# A nanobody against a putative pterin-4-alpha-carbinolamine dehydratase

An arginine stood among glutamates on a helix of the target, a putative bacterial pterin-4-alpha-carbinolamine dehydratase. The nanobody's site ran from there across the N-terminal helix and into the loop that follows it.

Target sequence: MPRLDEQRIAELLAGLEGWQRQGDAIVKEFRCGDFSGSVRFVARVAEVADQLNHHPDVEISWDRVRLSLTTHSQGGLTERDFELARRIDELAAE

Starting nanobody: EVQLVESGGGVVQPGRSLRLSCAASGFLLYYFKMHWVRQAPGKGLEWIGNISSFGRTKYNPSLKSLVTISRDDSTNTLYLQMNSLRAEDTAIYYCARFNANKGYFDYWGKGTLVTVSS

Folding the sequences together gives this model.
């Protein structure tokens, strides 16, 4: 997938709730209730990431999970990052 | 250029059903929450319901049994099915795109008029 230009990034962000641009990545924090909730959420994210063969950077801080998405091989954002974000949001809404 | 074009309106008899379409161009419905809203003559806007980017629907409780929202990603078209139409369903029907990042509706169609009359 090719690296996205700024106009396309802005349009794809318009479809996402709570994801914010941070440099060459998009980031979102999820509240998971407790530490076990955070670990379970990350396990579900891992399943989706493996299916897509595209993986986030993950930080767990007790009941919070911060996900950062970027396409390292392209040095920026691609459509793969936005598809992963959409799938993560679907997961979180279950 | 983002455009939303509603169609399928017209004059219908009470008790009948009608399906409205909203053809989207300039973006993919796949990525967006989409809403149907209507405005009866002399009234304010009334929210009908929405469909999320992943296909989950929510409806105005007063209309829930009478309407169904769906979409077809292959034709980039949003639908509103309305059943058991009543005179009070006479309105201009709009589709609207929700900007989830900013928290407001950023694009609206021009609307399609539905008149329920015997």
């Amino acid at each position: 997938m090719p690296r996205l230009d700024e106009q396309r990034i802005a349009e794809l962000l318009a479809g996402l709730e709570g994801w914010q641009r941070q440099g060459d990545a998009i980031v979102k924090e999820f509240r998971c209730g407790d530490f076990s909730g955070s670990v379970r959420f990350v396990a579900r994210v891992a399943e989706v990431a493996d299916q897509l063969n595209h993986h986030p950077d993950v930080e767990i801080s007790w009941d919070r999970v911060r996900l950062s998405l970027t396409t390292h091989s392209q040095g920026g954002l691609t459509e793969r990052d936005f598809e992963l974000a959409r799938r993560i949001d679907e997961l979180a809404a279950e | 250029e983002v455009q939303l074009v509603e169609s399928g309106g017209g004059v219908v008899q009470p008790g009948r059903s009608l399906r409205l379409s909203c053809a989207a161009s300039g973006f993919l419905l796949y990525y967006f929450k989409m809403h149907w809203v209507r405005q009866a003559p002399g009234k304010g806007l009334e929210w009908i319901g929405n469909i999320s980017s992943f296909g989950r629907t929510k409806y105005n409780p007063s209309l829930k049994s009478l309407v169904t929202i769906s979409r077809d990603d292959s034709t980039n078209t949003l639908y509103l099915q309305m059943n058991s139409l009543r005179a009070e369903d006479t309105a201009i029907y709009y589709c609207a795109r929700f900007n989830a990042n900013k928290g407001y509706f950023d694009y609206w169609g021009k609307g399609t008029l539905v008149t329920v009359s015997s």

All structures and binding effects here came from computation, not measurement. Numbering is sequential along each chain and follows no antibody scheme.

## The aromatic residues of CDR1 and CDR2

The first mutation, F32→T in CDR1, was predicted to harm binding. The phenylalanine had lain against target A14 and G15, whose small size leaves room for a broad ring. Threonine probably could not cover that surface, although the variant gave no reliable structure to check.

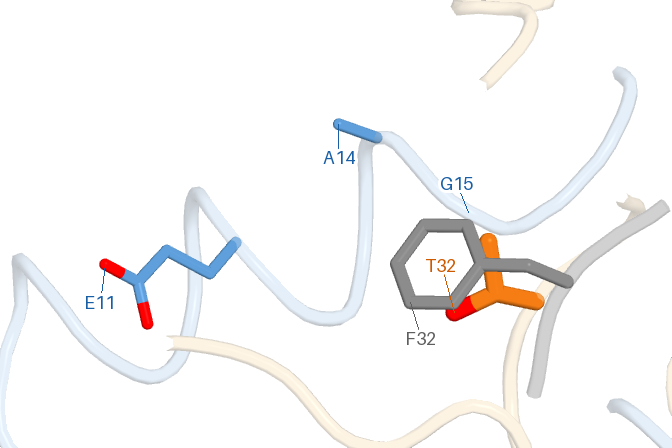
F32→T beside target E11, A14 and G15, with the old side chain gray, the new one orange and target residues blue. The close-ups each come from a single predicted structure, whose polar contacts are dashed; the discussion ignores those that don't recur across predictions.

For F54→V in CDR2, the computed outcome was a loss against the parent, meaning the best design so far. The ring had rested on target E90. Valine could not be placed with confidence, but its shorter reach was a plausible cause.

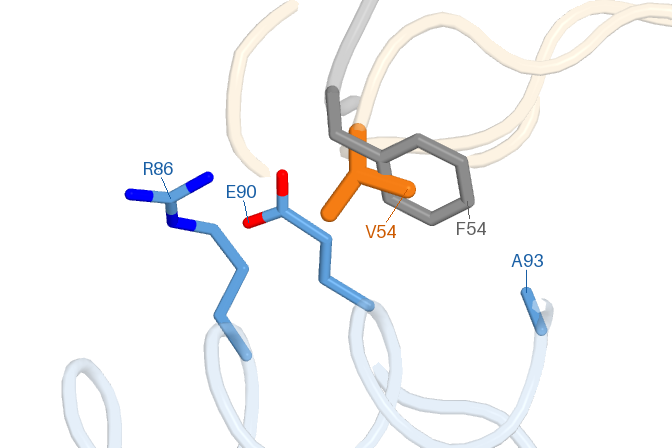
F54→V near target R86, E90 and A93.

With Y30→R in CDR1, the modelled interaction was disfavoured. Tyrosine had both packed against and hydrogen-bonded to target E83 and R86. The new arrangement was uncertain; an arginine might suit E83, but would also bring positive charge toward R86.

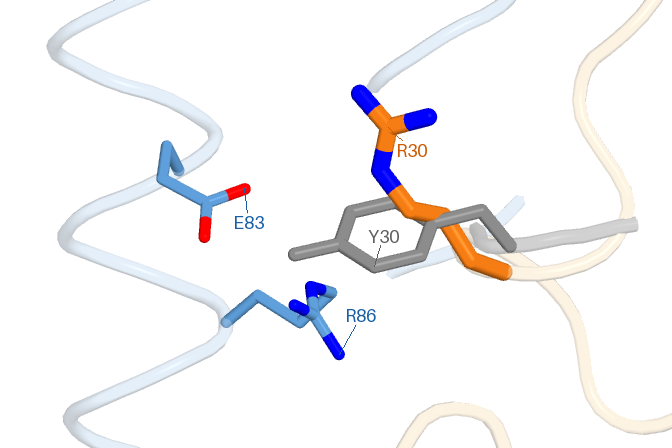
Y30→R with target E83 and R86.

## CDR3 and the target loop

The N101→F change in CDR3 seemed to hurt predicted binding. Asparagine had touched target L13 and A14, paired backbone to backbone with L16, and hydrogen-bonded to the W19 backbone. No dependable pose emerged, but a phenyl ring has no polar group to offer exposed main chain.

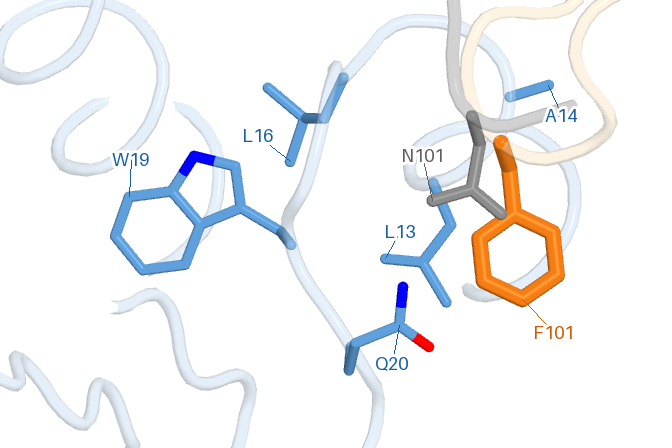
N101→F among target L13, A14, L16 and W19.

## Between the helices

Y31→W in CDR1 was expected to come out far ahead of the parent. Tyrosine had contacted only target L12, whereas tryptophan kept that contact and added F82, E83 and R86. The larger indole apparently bridged the two helices, covering hydrophobic side chains and the aliphatic stems of charged ones. This variant became the parent.

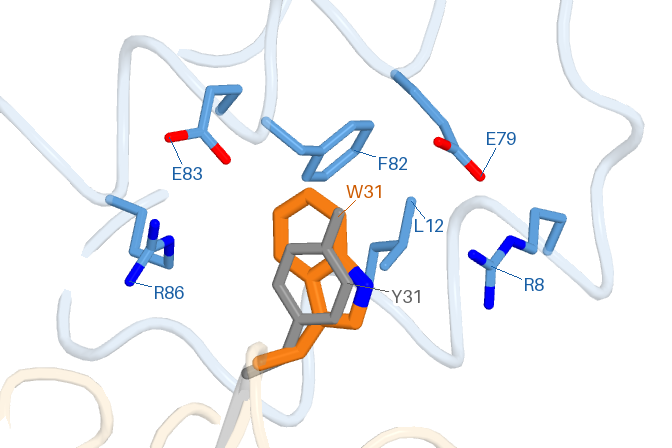
Y31→W with target L12, F82, E83 and R86.

W31→K was predicted to be very harmful. It removed the ring spanning target L12, F82, E83 and R86, and left no trustworthy model of the complex. A narrow, charged lysine was presumably a poor fit for a partly hydrophobic patch bordered by arginine.

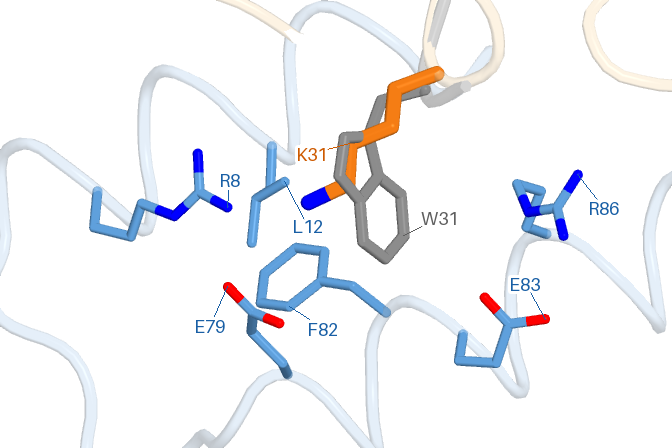
W31→K laid onto the parent's pose, near target L12, F82, E83 and R86.

## The end of the N-terminal helix

The computed result for N101→V was a large loss. In this parent, asparagine touched target L13 and hydrogen-bonded to the main chain of L16 and W19. Valine's position was unresolved, but like phenylalanine it could make no side-chain hydrogen bonds, which likely mattered.

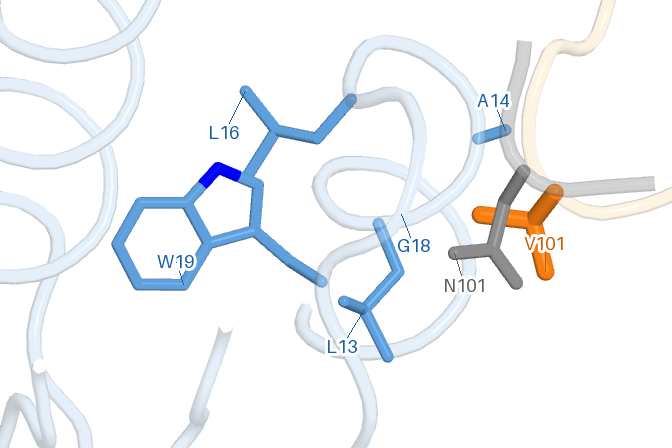
N101→V laid onto the parent's pose, near target L13, L16 and W19.

Under F32→S, predicted binding was strongly disfavoured. The ring had been covering target E11, A14 and G15, and the serine variant found no convincing pose. As with threonine, a small hydroxyl side chain seemed unable to replace an aromatic face.

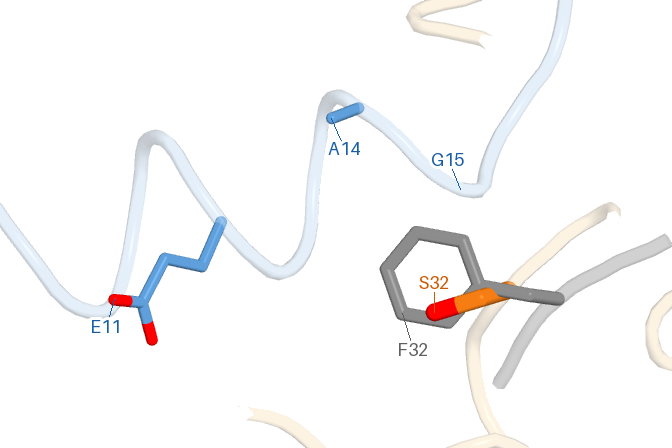
F32→S beside target E11, A14 and G15.

The N101→Q change appeared to help in the calculations. Glutamine hydrogen-bonded to the backbone of target L13 as well as L16 and W19, and packed against L13 and A14, although asparagine's backbone-to-backbone bond with L16 was gone. The extra methylene probably let the amide reach more main-chain partners.

Elsewhere, binder K33 gained a salt bridge to target E17, while binder S53 and F54 settled against target R86 and D89 respectively, so the benefit may not have been purely local. Q101 was carried forward with W31.

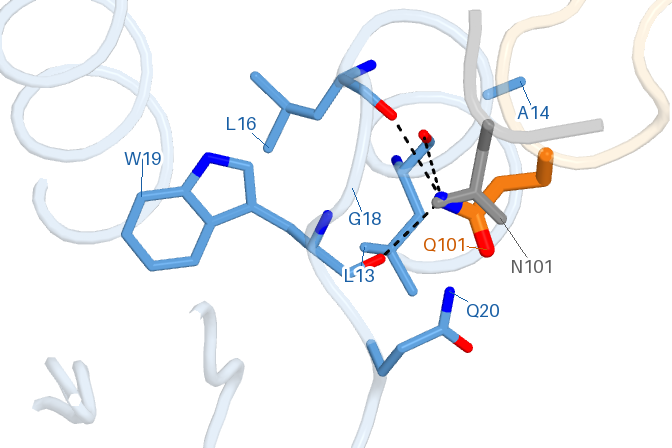
N101→Q among target L13, A14, L16 and W19.

## The charged faces of the helices

R97→Y in CDR3 was expected to fall far behind the new parent. The arginine had formed a salt bridge with target E11 in the starting design but by now only grazed it, and the tyrosine variant could not be reliably placed. So slight a contact did not explain so large a loss.

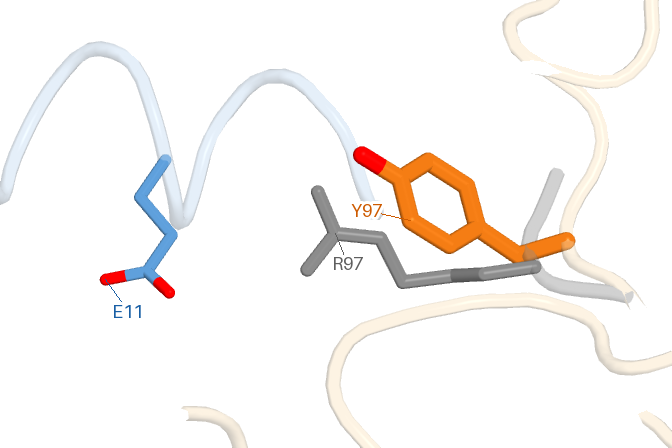
R97→Y laid onto the parent's pose, near target E11.

Y30→V was very harmful to modelled binding. Tyrosine's hydrogen bonds and packing with target E83 and R86 gave way to a marginal touch on R86. Binder framework R71 no longer sat close to the like-charged R86, but any relief was apparently outweighed by losing the ring and its hydroxyl.

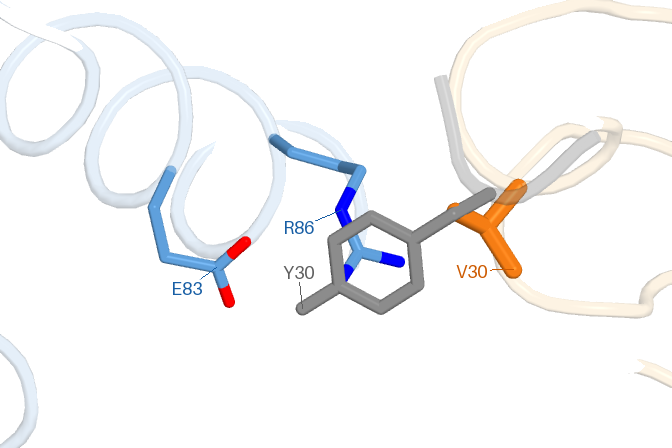
Y30→V with target E83 and R86.

## CDR3 around target A14

For A100→D, the prediction was a large loss. Like alanine, aspartate made a main-chain hydrogen bond to target A14 and lay against L16 and E17, but it put a negative charge beside E17. Binder Y30 also lost its hydrogen bonds to target E83 and R86 and its packing on E83. Both effects may have contributed, despite new contacts from binder W31 and F54.

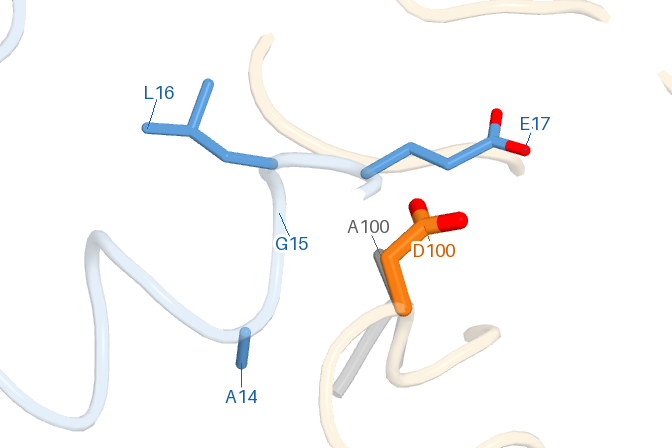
A100→D against target A14, G15, L16 and E17.

With A100→L, the computed interaction was strongly disfavoured. Leucine kept alanine's contacts and added target G15, and binder W31 gained contacts too, yet Y30 suffered the same losses. Since leucine is neutral, charge could not explain both results. More likely, extra bulk here shifted the nanobody at the expense of its hold on the other helix.

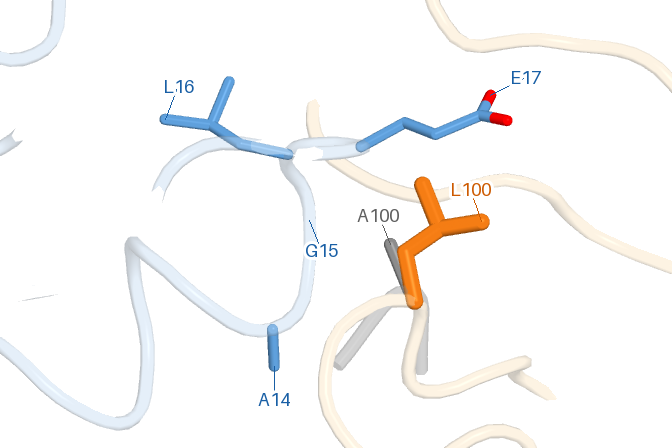
A100→L against target A14, G15, L16 and E17.

The N99→D change seemed to hurt in the model. Both residues leaned on target A14, so the local contact offered no explanation. Once more binder W31 and F54 gained contacts while Y30 lost its hydrogen bonds, suggesting that changes in this part of CDR3 were felt across the interface.

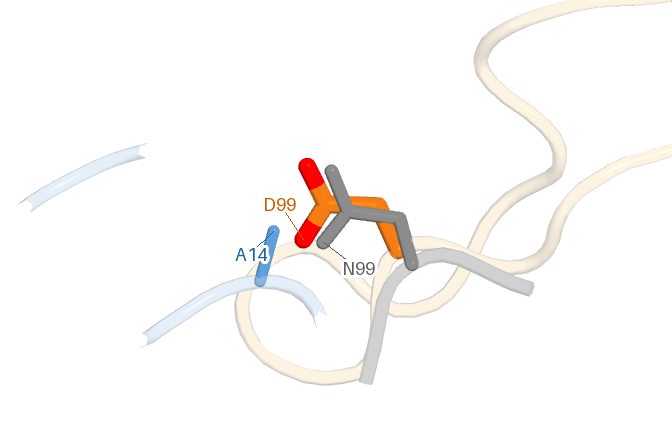
N99→D beside target A14.

## CDR1 across the helices

F27→L in CDR1 was predicted to come out about level with the parent. Either side chain only brushed target E11, which fitted a peripheral position. Binder K33 lost its salt bridge to target E17, while binder S53 and F54 rearranged around target R86 and R87, with little net effect. The parent kept F27.

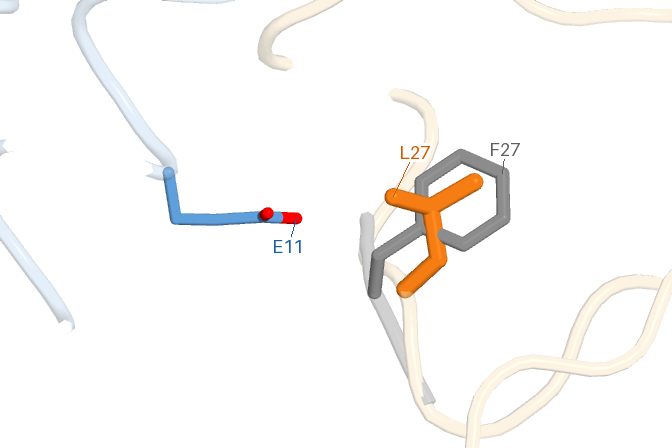
F27→L near target E11.

W31→R was computed to be very damaging. The indole's packing against target L12, F82, E83 and R86 had no well-defined replacement. Arginine has a flat end group, but it probably shared lysine's difficulty of bringing positive charge and too little nonpolar surface.

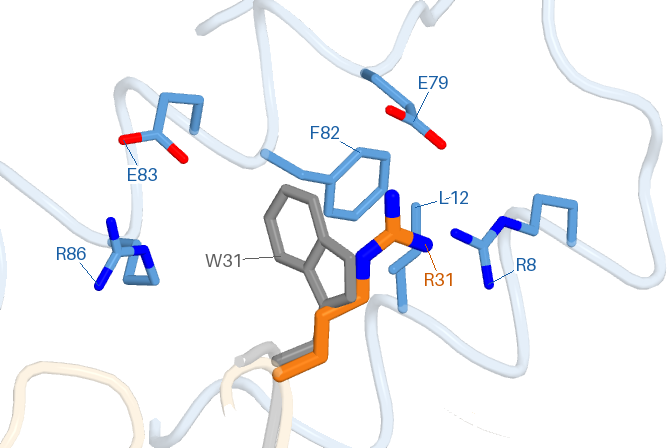
W31→R laid onto the parent's pose, near target L12, F82, E83 and R86.

## Along the C-terminal helix

The modelled outcome for F54→N was a loss. Phenylalanine had stretched over target D89, E90 and A93, whereas asparagine reached only E90, and binder R56 lost its hydrogen bond to the A93 backbone. A small amide seemed to cover too little of the helix.

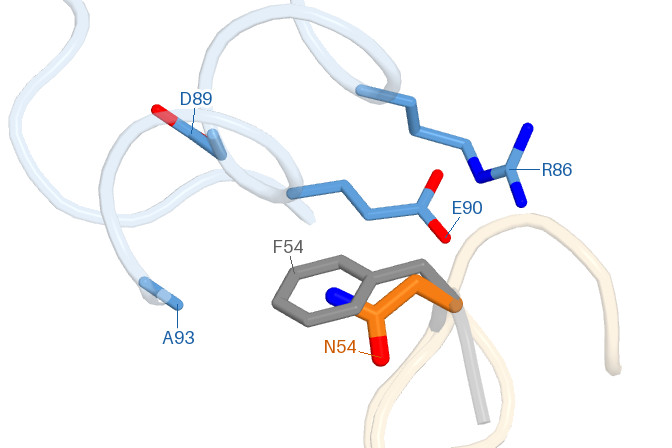
F54→N with target R86, D89, E90 and A93.

Under F54→I, binding was predicted to be disfavoured. Isoleucine likewise kept only target E90. Binder R97 regained its salt bridge to target E11, while binder A100 slipped off target L16. Taken with valine and asparagine, this suggested that the position needed the ring's breadth, and that hydrophobicity alone was insufficient.

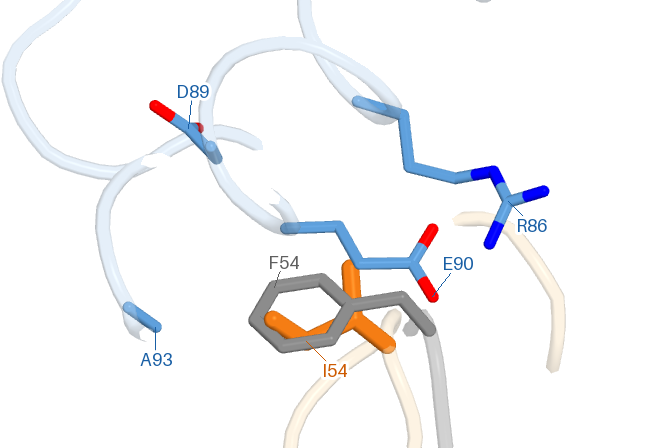
F54→I with target R86, D89, E90 and A93.

The W31→M change appeared to hurt predicted binding badly. No credible pose showed how methionine might replace the indole against target L12, F82, E83 and R86. Because methionine is uncharged, the simplest reading was that it, lysine and arginine all lacked tryptophan's wide, rigid surface.

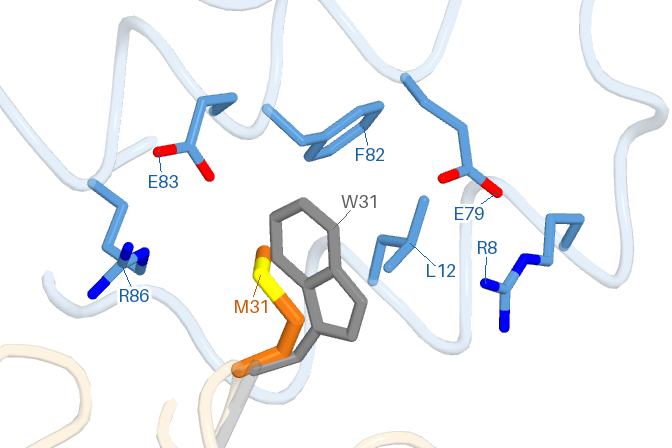
W31→M laid onto the parent's pose, near target L12, F82, E83 and R86.

## The whole interface

The best design carried Y31→W/N101→Q. It was predicted to bind far better than the starting nanobody, with moderate confidence in the modelled interface.

Final nanobody: EVQLVESGGGVVQPGRSLRLSCAASGFLLYWFKMHWVRQAPGKGLEWIGNISSFGRTKYNPSLKSLVTISRDDSTNTLYLQMNSLRAEDTAIYYCARFNAQKGYFDYWGKGTLVTVSS

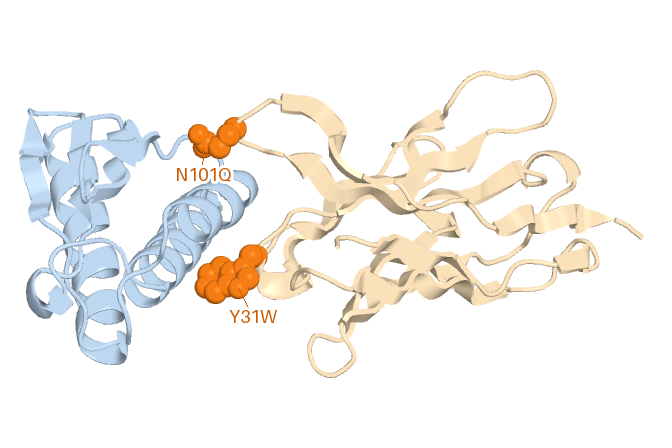
The final complex, with the target pale blue, the binder pale orange and the Y31→W/N101→Q side chains as orange spheres.

The predictions favoured a row of aromatic residues in CDR1: tyrosine at 30 to hydrogen-bond with target E83 and R86, tryptophan at 31 to span L12 and F82, and phenylalanine at 32 to cover A14 and G15. In CDR2 they preferred phenylalanine at 54, along target D89, E90 and A93. In CDR3 they favoured a small alanine at 100 and a glutamine at 101, whose amide could reach the backbone of target L13, L16 and W19. Binder R97 and N99 were also worth keeping, for less obvious reasons, while position 27 tolerated leucine.

The changes to avoid, by these predictions, were non-aromatic replacements for those interface rings, hydrophobic residues at 101, extra bulk at 100, and aspartate at 99 or 100. Added contacts did not pay off when they came at the cost of binder Y30's hydrogen bonds to target E83 and R86.